# Fifteen Questions About One Nanobody Interface

The target is the gamma-butyrobetaine hydroxylase-like N-terminal domain-containing protein from unclassified Chloroflexota, and the binder is a nanobody.

Target sequence: MEPEEIEVDRPKAEIRIKWNDGHAGYTELSTLRWNCPCAACKGEMGQPGRLAFINRLNPEETRLSRLEAVGLYALKPVWEDGHETGLYTYEHLRDLCQCEECMAAKPGKFKNRRLVG

Starting nanobody, the first lead: QVQLVETGGGLVQAGGSLRLSCAASGRTSNIYSMAWFRQAPGTEREFVALIKRDGSTEYADSVKGRFVISRDNDKNMAYLQMNSLKSEDTAIYYCGATRFLIITSGGGPVYFSYWGQGTQVTVSS

Predicted structure:
Amino acid sequence: MEPEEIEVDRPKAEIRIKWNDGHAGYTELSTLRWNCPCAACKGEMGQPGRLAFINRLNPEETRLSRLEAVGLYALKPVWEDGHETGLYTYEHLRDLCQCEECMAAKPGKFKNRRLVG
Amino acid sequence: QVQLVETGGGLVQAGGSLRLSCAASGRTSNIYSMAWFRQAPGTEREFVALIKRDGSTEYADSVKGRFVISRDNDKNMAYLQMNSLKSEDTAIYYCGATRFLIITSGGGPVYFSYWGQGTQVTVSS
């Protein structure tokens, strides 16, 4: 599946996605940043990344400067703190959906939400 | 792997009309939206109009009521009918196409995947 429309809602601090299979959902910008898949954030080769050692993000780390498409398969957030190394595949973005239907299908997935501020 | 070619630009007197065409070729099956943008010398490229797969449209305020965007999905064509032209409509007009739209709340589209080379529209007074 692929997105058809992505809205960056700065007042609500979320991205809303309409998918080509008819699903419409959203992901909070803080959730997106806490799940950054890049090596520095998530880690690699069995080593934990930065996000494993903190419990709070700064506000600028969860505000987007822009959102870019990468190839035919991913989006790259560019955050106001200058971070832009996370490439989110469409499958990953779909897995991060926080709409009522998706959260009911994945109980407990977001129970350990991390702090901002 | 989508190519866009604009045609129909030219010189027209103020108050006149022109119709621009944009032909898409290549891997066109994934095009969700087609659009027209324009750029006058010394300015940034600005949004003019878009049309989605389902036929719904959006327009910049400066062209509402004067311009009409349409598409022919079978021919992979988009059209911009420009009526009641003004000298401030003088610009290079670019066709854009995208697999999906990225929209900022309260604003227009901020991402398009493919662009044409542009066609000049000149409105003389």

Everything that follows, structures and outcomes alike, is the output of a structure prediction model, and no experiment has tested any of it. Residues are counted straight along each chain as shown.

## 1. Tyrosine 32 to asparagine

Problem: Our first candidate carries one mutation in CDR1, tyrosine 32 to asparagine. Indicate whether it raises, lowers, or preserves predicted binding to the target.

Solution: Lowers it, and by a large margin in the prediction. In the current lead, the binder's Tyr32 lies against the target's Glu4 and Glu5 and hydrogen-bonds to Glu5. Asparagine keeps only a faint touch on Glu4. The likely reason is size: asparagine is polar too, but it is much smaller and has no aromatic ring to cover the two glutamates. The lead stays as it was.

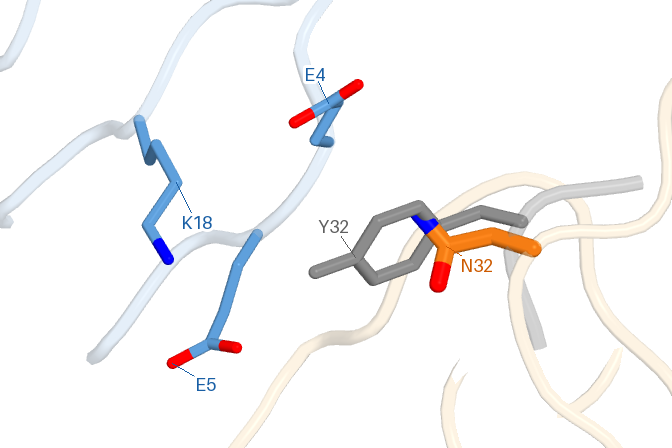
Tyrosine 32 to asparagine, with the old side chain in gray, the new one in orange, and the target's Glu4, Glu5 and Lys18 in blue. Here and below, any dashes link polar atoms that lie close in one sampled model; the text follows the consensus of the predictions, so the two can differ.

## 2. Arginine 53 to tyrosine, with arginine 99 to isoleucine

Problem: This candidate changes two arginines of the lead at once, arginine 53 to tyrosine in CDR2 and arginine 99 to isoleucine in CDR3. In the prediction, does the pair help or hurt?

Solution: Hurts, badly. In the lead, Arg53 forms a salt bridge with the target's Glu4, while Arg99 forms one with Glu2 and also rests on Leu72. With both replaced, the model finds no placement it trusts, so there are no new contacts to read. Losing two positive charges that face glutamates is a plausible cause, but the mutations came together and neither can be blamed alone. The lead is unchanged.

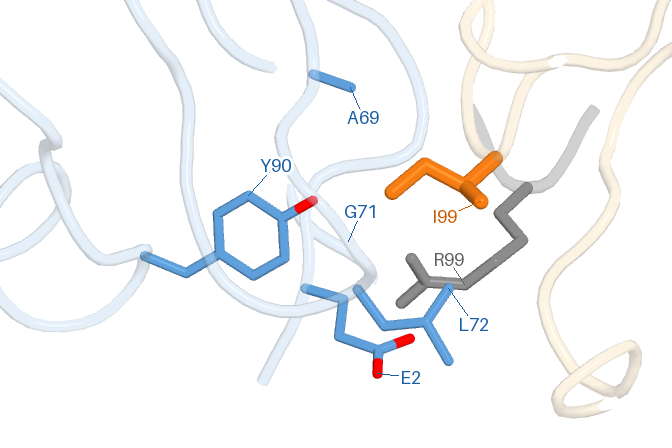
Arginine 99 to isoleucine, drawn with the target's Glu2, Ala69, Gly71, Leu72 and Tyr90.

## 3. Isoleucine 102 to lysine, with glycine 107 to serine

Problem: Both mutations fall in CDR3: isoleucine 102 to lysine and glycine 107 to serine. What do they do to the predicted strength of the complex?

Solution: They weaken it greatly, by the model's reckoning. Ile102 has only light contact with the target's Ile6, Val8 and Leu67, and Gly107 has no steady contact at all. The variant gets no reliable pose. One inference is that a charged lysine sits poorly beside three greasy side chains, though the serine came along with it and may share the blame. The lead carries on untouched.

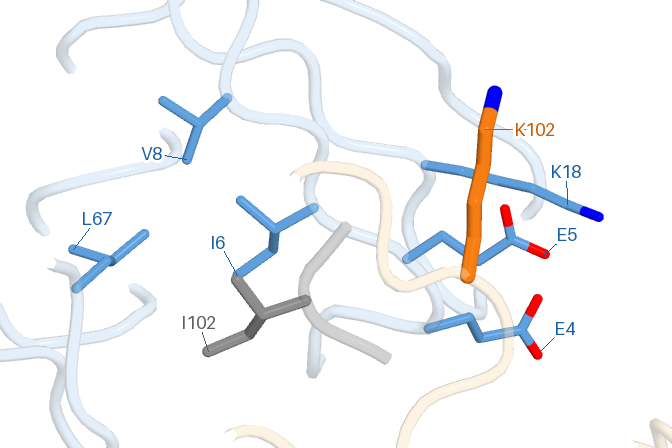
Isoleucine 102 to lysine, laid onto the earlier design's pose, with the target's Glu4, Glu5, Ile6, Val8, Lys18 and Leu67.

## 4. Tyrosine 32 to phenylalanine, with leucine 101 to asparagine

Problem: We return to CDR1 for tyrosine 32 to phenylalanine, and add leucine 101 to asparagine in CDR3. Before I put this pair on the order sheet, tell me: does it hurt predicted binding to the target?

Solution: Yes, predicted binding suffers, and severely. Tyr32 gives the lead its hydrogen bond to the target's Glu5, which phenylalanine, having no hydroxyl, cannot make. Leu101 packs against Glu5, and its backbone pairs with the backbones of Glu4 and Ile6. The model no longer settles on a pose, so we cannot tell which of these losses matters more. The lead remains in place.

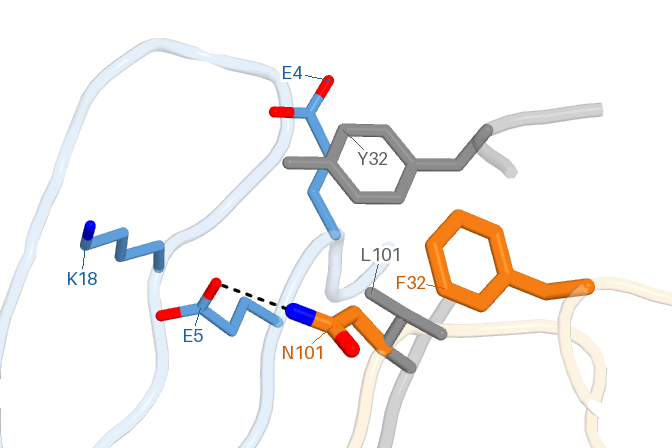
Tyrosine 32 to phenylalanine and leucine 101 to asparagine, near the target's Glu4, Glu5 and Lys18.

## 5. Isoleucine 103 to threonine

Problem: Now a single mutation in the middle of CDR3, isoleucine 103 to threonine. Could you give me your best estimate of whether it strengthens, weakens or preserves predicted binding to the target?

Solution: Strengthens, by this computed estimate, and plainly so. Yet the contacts look the same before and after: the backbone of residue 103 bonds to the backbones of the target's Ile6 and Val8 in both designs. The listed contacts therefore do not explain the gain. What they do show is that this position can change its side chain without giving up its backbone pairing. The threonine version becomes the current lead.

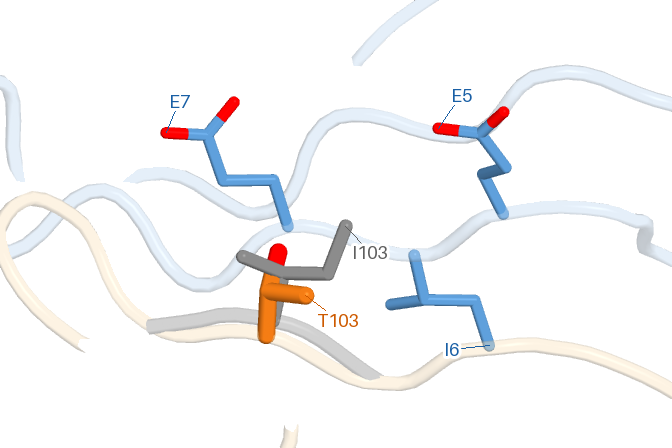
Isoleucine 103 to threonine, beside the target's Glu5, Ile6 and Glu7.

## 6. Serine 33 to alanine, with phenylalanine 100 to isoleucine

Problem: Onto the new lead go serine 33 to alanine in CDR1 and phenylalanine 100 to isoleucine in CDR3. Indicate whether the pair raises, lowers, or preserves predicted binding.

Solution: Raises it, a plain gain in the prediction. Residue 33 has no steady contact with the target before or after. Phe100 packs on the target's Pro3, Glu4, Ile6 and Leu75; Ile100 keeps Pro3 and Ile6, gives up Glu4 and Leu75, and picks up Tyr90. Elsewhere, the binder's Tyr111 now also rests on Glu68. Perhaps a smaller greasy side chain fits this patch more neatly, but the two mutations were never separated. Both are carried forward.

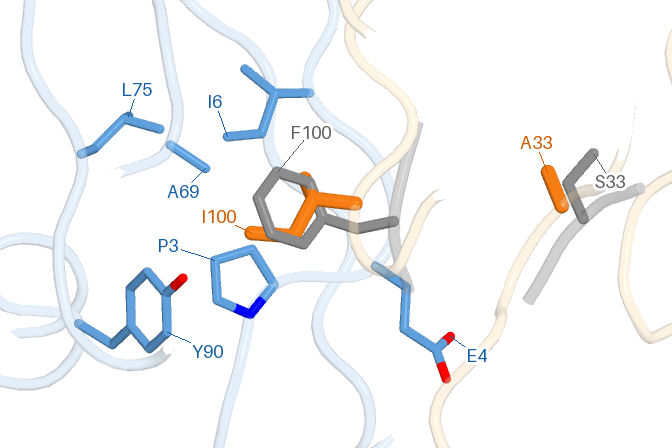
Phenylalanine 100 to isoleucine and serine 33 to alanine, with the target's Pro3, Glu4, Ile6, Ala69, Leu75 and Tyr90.

## 7. Isoleucine 102 to proline

Problem: Position 102 in CDR3 comes up again, this time alone: isoleucine 102 to proline. Does the model say it helps or hurts?

Solution: Hurts, by a wide margin. In the current lead, Ile102 packs on the target's Leu67. Proline is also nonpolar, so lost greasiness is a poor explanation. More likely its rigid ring disturbs the loop, whose neighbors at 101 and 103 both pair with the target through their backbones. No confident placement comes back, so this stays an inference. The lead keeps its isoleucine.

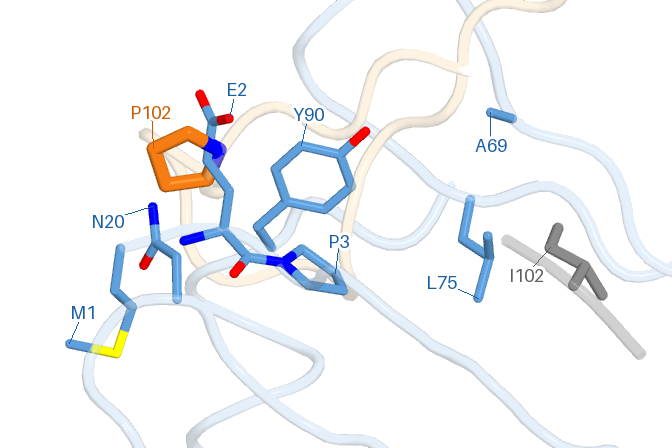
Isoleucine 102 to proline, laid onto the earlier design's pose, with the target's Met1, Glu2, Pro3, Asn20, Ala69, Leu75 and Tyr90.

## 8. Tyrosine 32 to tryptophan, with arginine 53 to serine

Problem: Tyrosine 32 to tryptophan in CDR1 is joined by arginine 53 to serine in CDR2. What does this do to the predicted strength of the complex?

Solution: It weakens it, clearly though not catastrophically. Trp32 reproduces what Tyr32 did, lying on the target's Glu4 and Glu5 and hydrogen-bonding to Glu5. Ser53, by contrast, has no steady contact, where Arg53 had a salt bridge with Glu4. The lost charge pair is the visible difference and the likelier culprit, but tryptophan's extra bulk cannot be cleared. The lead does not change.

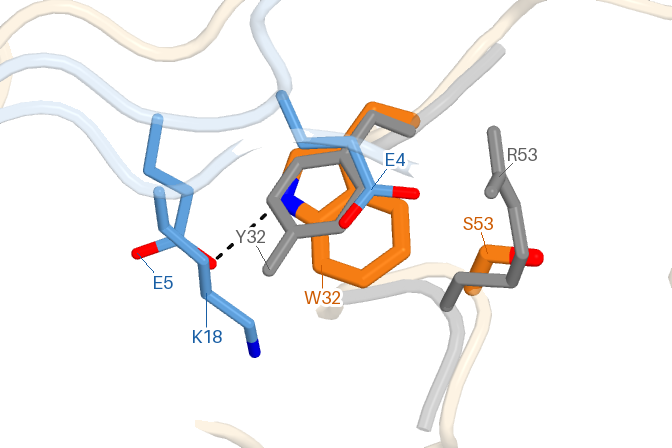
Tyrosine 32 to tryptophan and arginine 53 to serine, near the target's Glu4, Glu5 and Lys18.

## 9. Arginine 99 to proline, with threonine 103 to serine

Problem: Two CDR3 mutations: arginine 99 to proline and threonine 103 to serine. Before I put them on the order sheet, tell me: do they hurt predicted binding to the target?

Solution: No, the pair is essentially neutral in the prediction. Arg99 loses its salt bridge with the target's Glu2, but Pro99 still rests on Leu72. Ser103 keeps the backbone bonds to Ile6 and Val8. It seems the Glu2 charge pair counts for little here, unless the serine quietly compensates. A tie does not displace the lead, so arginine and threonine stay.

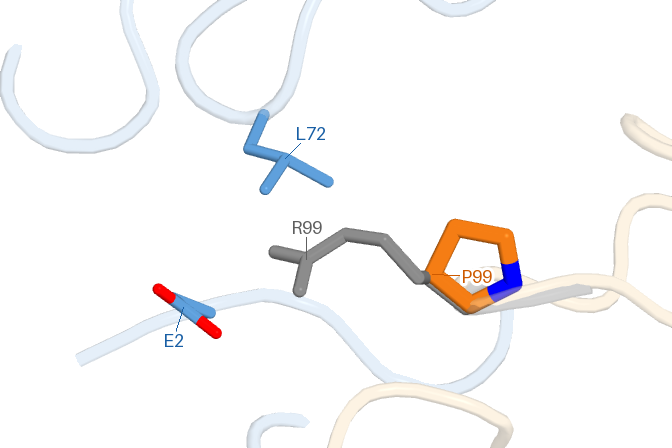
Arginine 99 to proline, with the target's Glu2 and Leu72.

## 10. Glycine 106 to aspartate

Problem: Further along CDR3, one mutation: glycine 106 to aspartate. Could you give me your best estimate of whether it strengthens, weakens or preserves predicted binding?

Solution: Preserves it, by this computed estimate. Neither the glycine nor the aspartate has a steady contact with the target. A new negative charge might seem risky near so many glutamates, but with nothing in reach it has little to repel or attract. The lead stands.

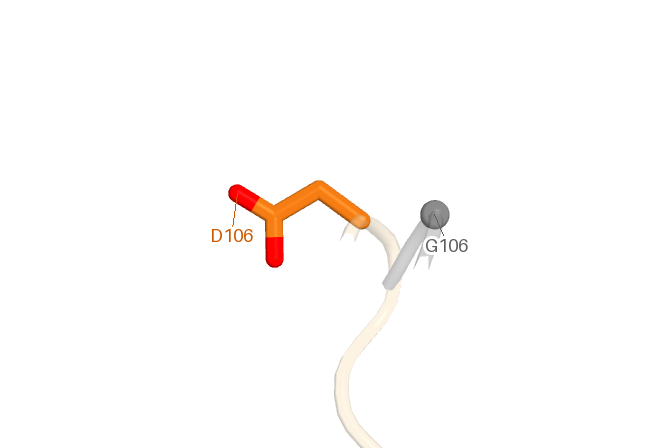
Glycine 106 to aspartate, with no target residue close enough to be drawn.

## 11. Threonine 103 to lysine

Problem: Back to the middle of CDR3 for threonine 103 to lysine. Indicate whether it raises, lowers, or preserves predicted binding.

Solution: Preserves it, more or less, in the model's view. The backbone bonds to the target's Ile6 and Val8 survive, and Lys103 adds a salt bridge with Glu5. On paper that is a bonus, yet no gain is predicted. Perhaps Glu5 is already well served, since the binder's Lys52 also forms a salt bridge with it in the lead. Threonine keeps its place.

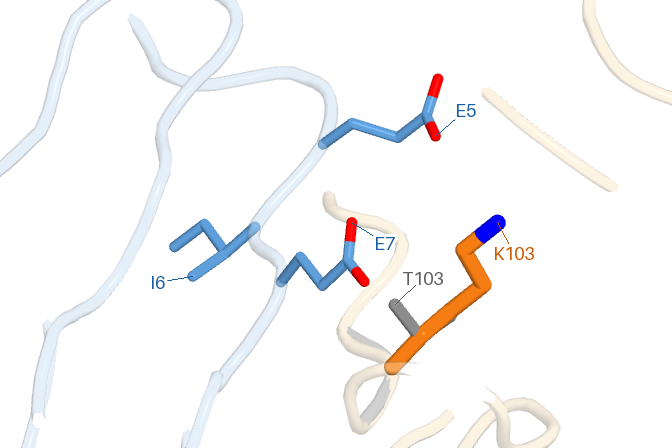
Threonine 103 to lysine, beside the target's Glu5, Ile6 and Glu7.

## 12. Threonine 103 to leucine, with threonine 104 to serine

Problem: Neighboring CDR3 residues change together: threonine 103 to leucine and threonine 104 to serine. By prediction, does this help or hurt?

Solution: Neither; it comes out about level. Leu103 packs on the target's Glu5 and holds the backbone bonds to Ile6 and Val8. Ser104 hydrogen-bonds to Arg10, where Thr104 only grazed Glu7 and Val8. Meanwhile the binder's Lys52 no longer packs on Glu5. New contacts and a lost one may roughly cancel. The lead is kept.

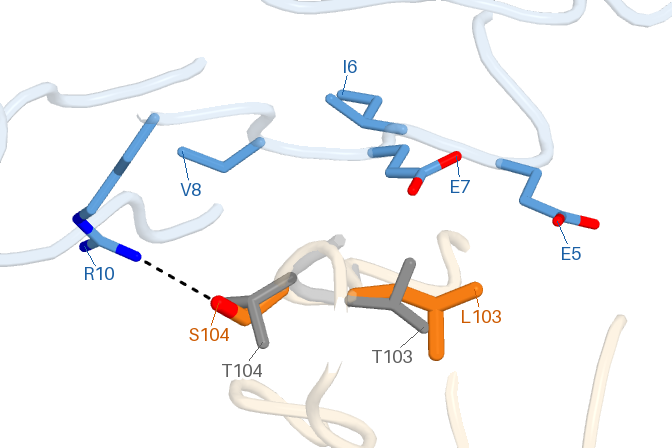
Threonine 103 to leucine and threonine 104 to serine, with the target's Glu5, Ile6, Glu7, Val8 and Arg10.

## 13. Arginine 27 to isoleucine, with isoleucine 100 to threonine

Problem: Arginine 27 to isoleucine in CDR1 is paired with isoleucine 100 to threonine in CDR3. What do they do to the predicted strength of the complex?

Solution: Nothing notable, according to the model. Residue 27 has no steady contact either way. Thr100 still packs on the target's Pro3 and Ile6, and its side chain hydrogen-bonds to the backbone of Pro3, but the contact with Tyr90 is gone. A polar contact traded for a greasy one could explain the tie. The lead holds.

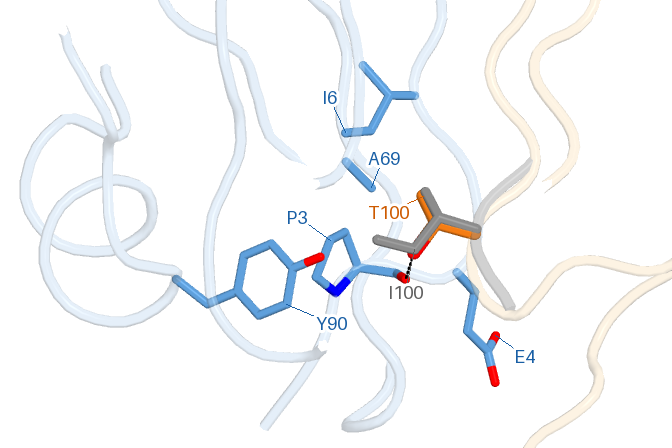
Isoleucine 100 to threonine, with the target's Pro3, Glu4, Ile6, Ala69 and Tyr90.

## 14. Arginine 27 to glutamine

Problem: Here is arginine 27 in CDR1 by itself, changed to glutamine. Before I put it on the order sheet, tell me: does it hurt predicted binding to the target?

Solution: No, it is essentially neutral by prediction. Neither arginine nor glutamine has a steady contact with the target, so removing the charge costs nothing visible at the interface. The lead keeps Arg27.

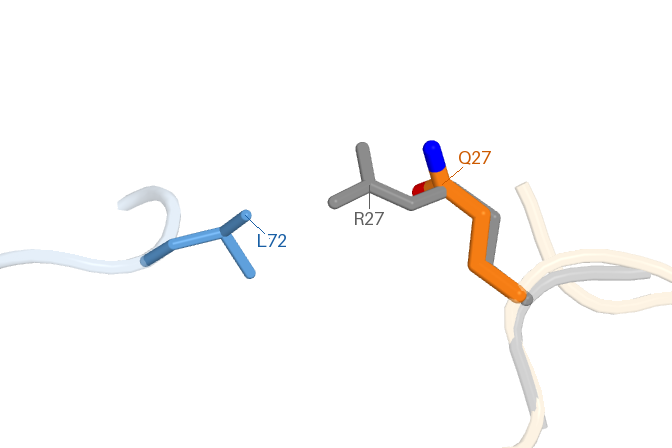
Arginine 27 to glutamine, with the target's Leu72.

## 15. Threonine 104 to aspartate, with valine 110 to isoleucine

Problem: Two more CDR3 mutations: threonine 104 to aspartate and valine 110 to isoleucine. Could you give me your best estimate of whether they strengthen, weaken or preserve predicted binding?

Solution: Strengthen, by this computed estimate, and plainly. Thr104 only brushed the target's Glu7 and Val8; Asp104 packs on Arg10 and forms a salt bridge with it. The binder's Ser105 also gains side-chain hydrogen bonds to the backbones of Val8 and Arg10. Ile110 adds just a light touch on Val8. Opposite charges meeting at Arg10 are the natural explanation, though isoleucine 110 was not tested apart. Both mutations enter the lead.

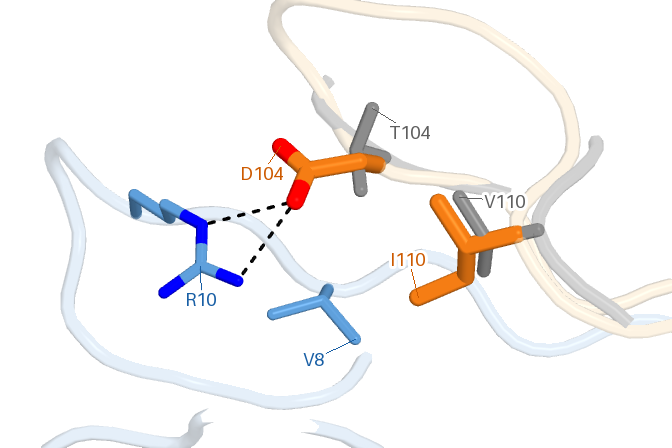
Threonine 104 to aspartate and valine 110 to isoleucine, with the target's Val8 and Arg10.

## What this target wants from a binder

The overall best is the lead after the fifteenth candidate. It carries alanine 33, isoleucine 100, threonine 103, aspartate 104 and isoleucine 110, and is predicted to bind far better than the start.

Final nanobody: QVQLVETGGGLVQAGGSLRLSCAASGRTSNIYAMAWFRQAPGTEREFVALIKRDGSTEYADSVKGRFVISRDNDKNMAYLQMNSLKSEDTAIYYCGATRILITDSGGGPIYFSYWGQGTQVTVSS

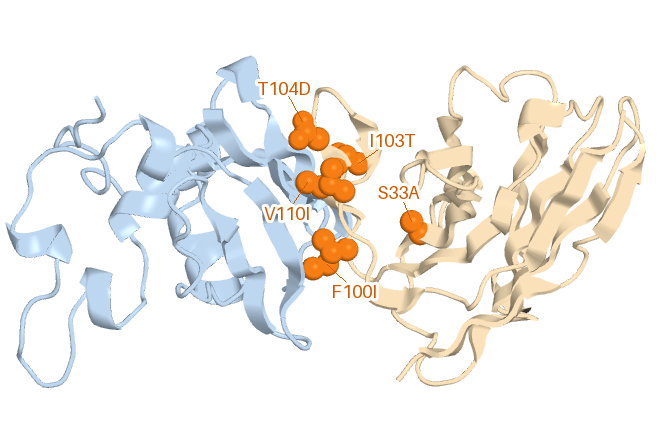
The whole final complex, with the target in pale blue, the binder in pale orange, and the side chains that differ from the start as orange spheres.

The predictions favor a binder that answers the target's strand from Glu4 to Asp9 in two ways, with CDR3 backbone pairing and with matched charge. Residues 101, 103 and 105 supply the pairing. Position 103 accepts threonine, serine, lysine or leucine at about the same level, the last two without a gain despite extra contacts with Glu5.

Around the glutamates, the predictions favor a large aromatic at 32 that can hydrogen-bond to Glu5, and positive charge at 52 and 53, although position 52 was never varied and 53 changed only alongside other residues. Arginine 99 looks less essential, since proline in its place, together with serine 103, came out level. At Arg10 the charge should flip: aspartate at 104 is favored, with the doubt that isoleucine 110 came with it.

The greasy patch of Pro3, Ile6, Leu67 and Tyr90 favors isoleucine at 100 and 102. Threonine is tolerated at 100, but position 102 looks unforgiving: proline alone is predicted to be ruinous, and lysine fared as badly in company with serine 107. Avoid shrinking tyrosine 32 to asparagine, and be wary of removing arginine 53. Expect little from positions 27 and 106, which do not steadily touch the target.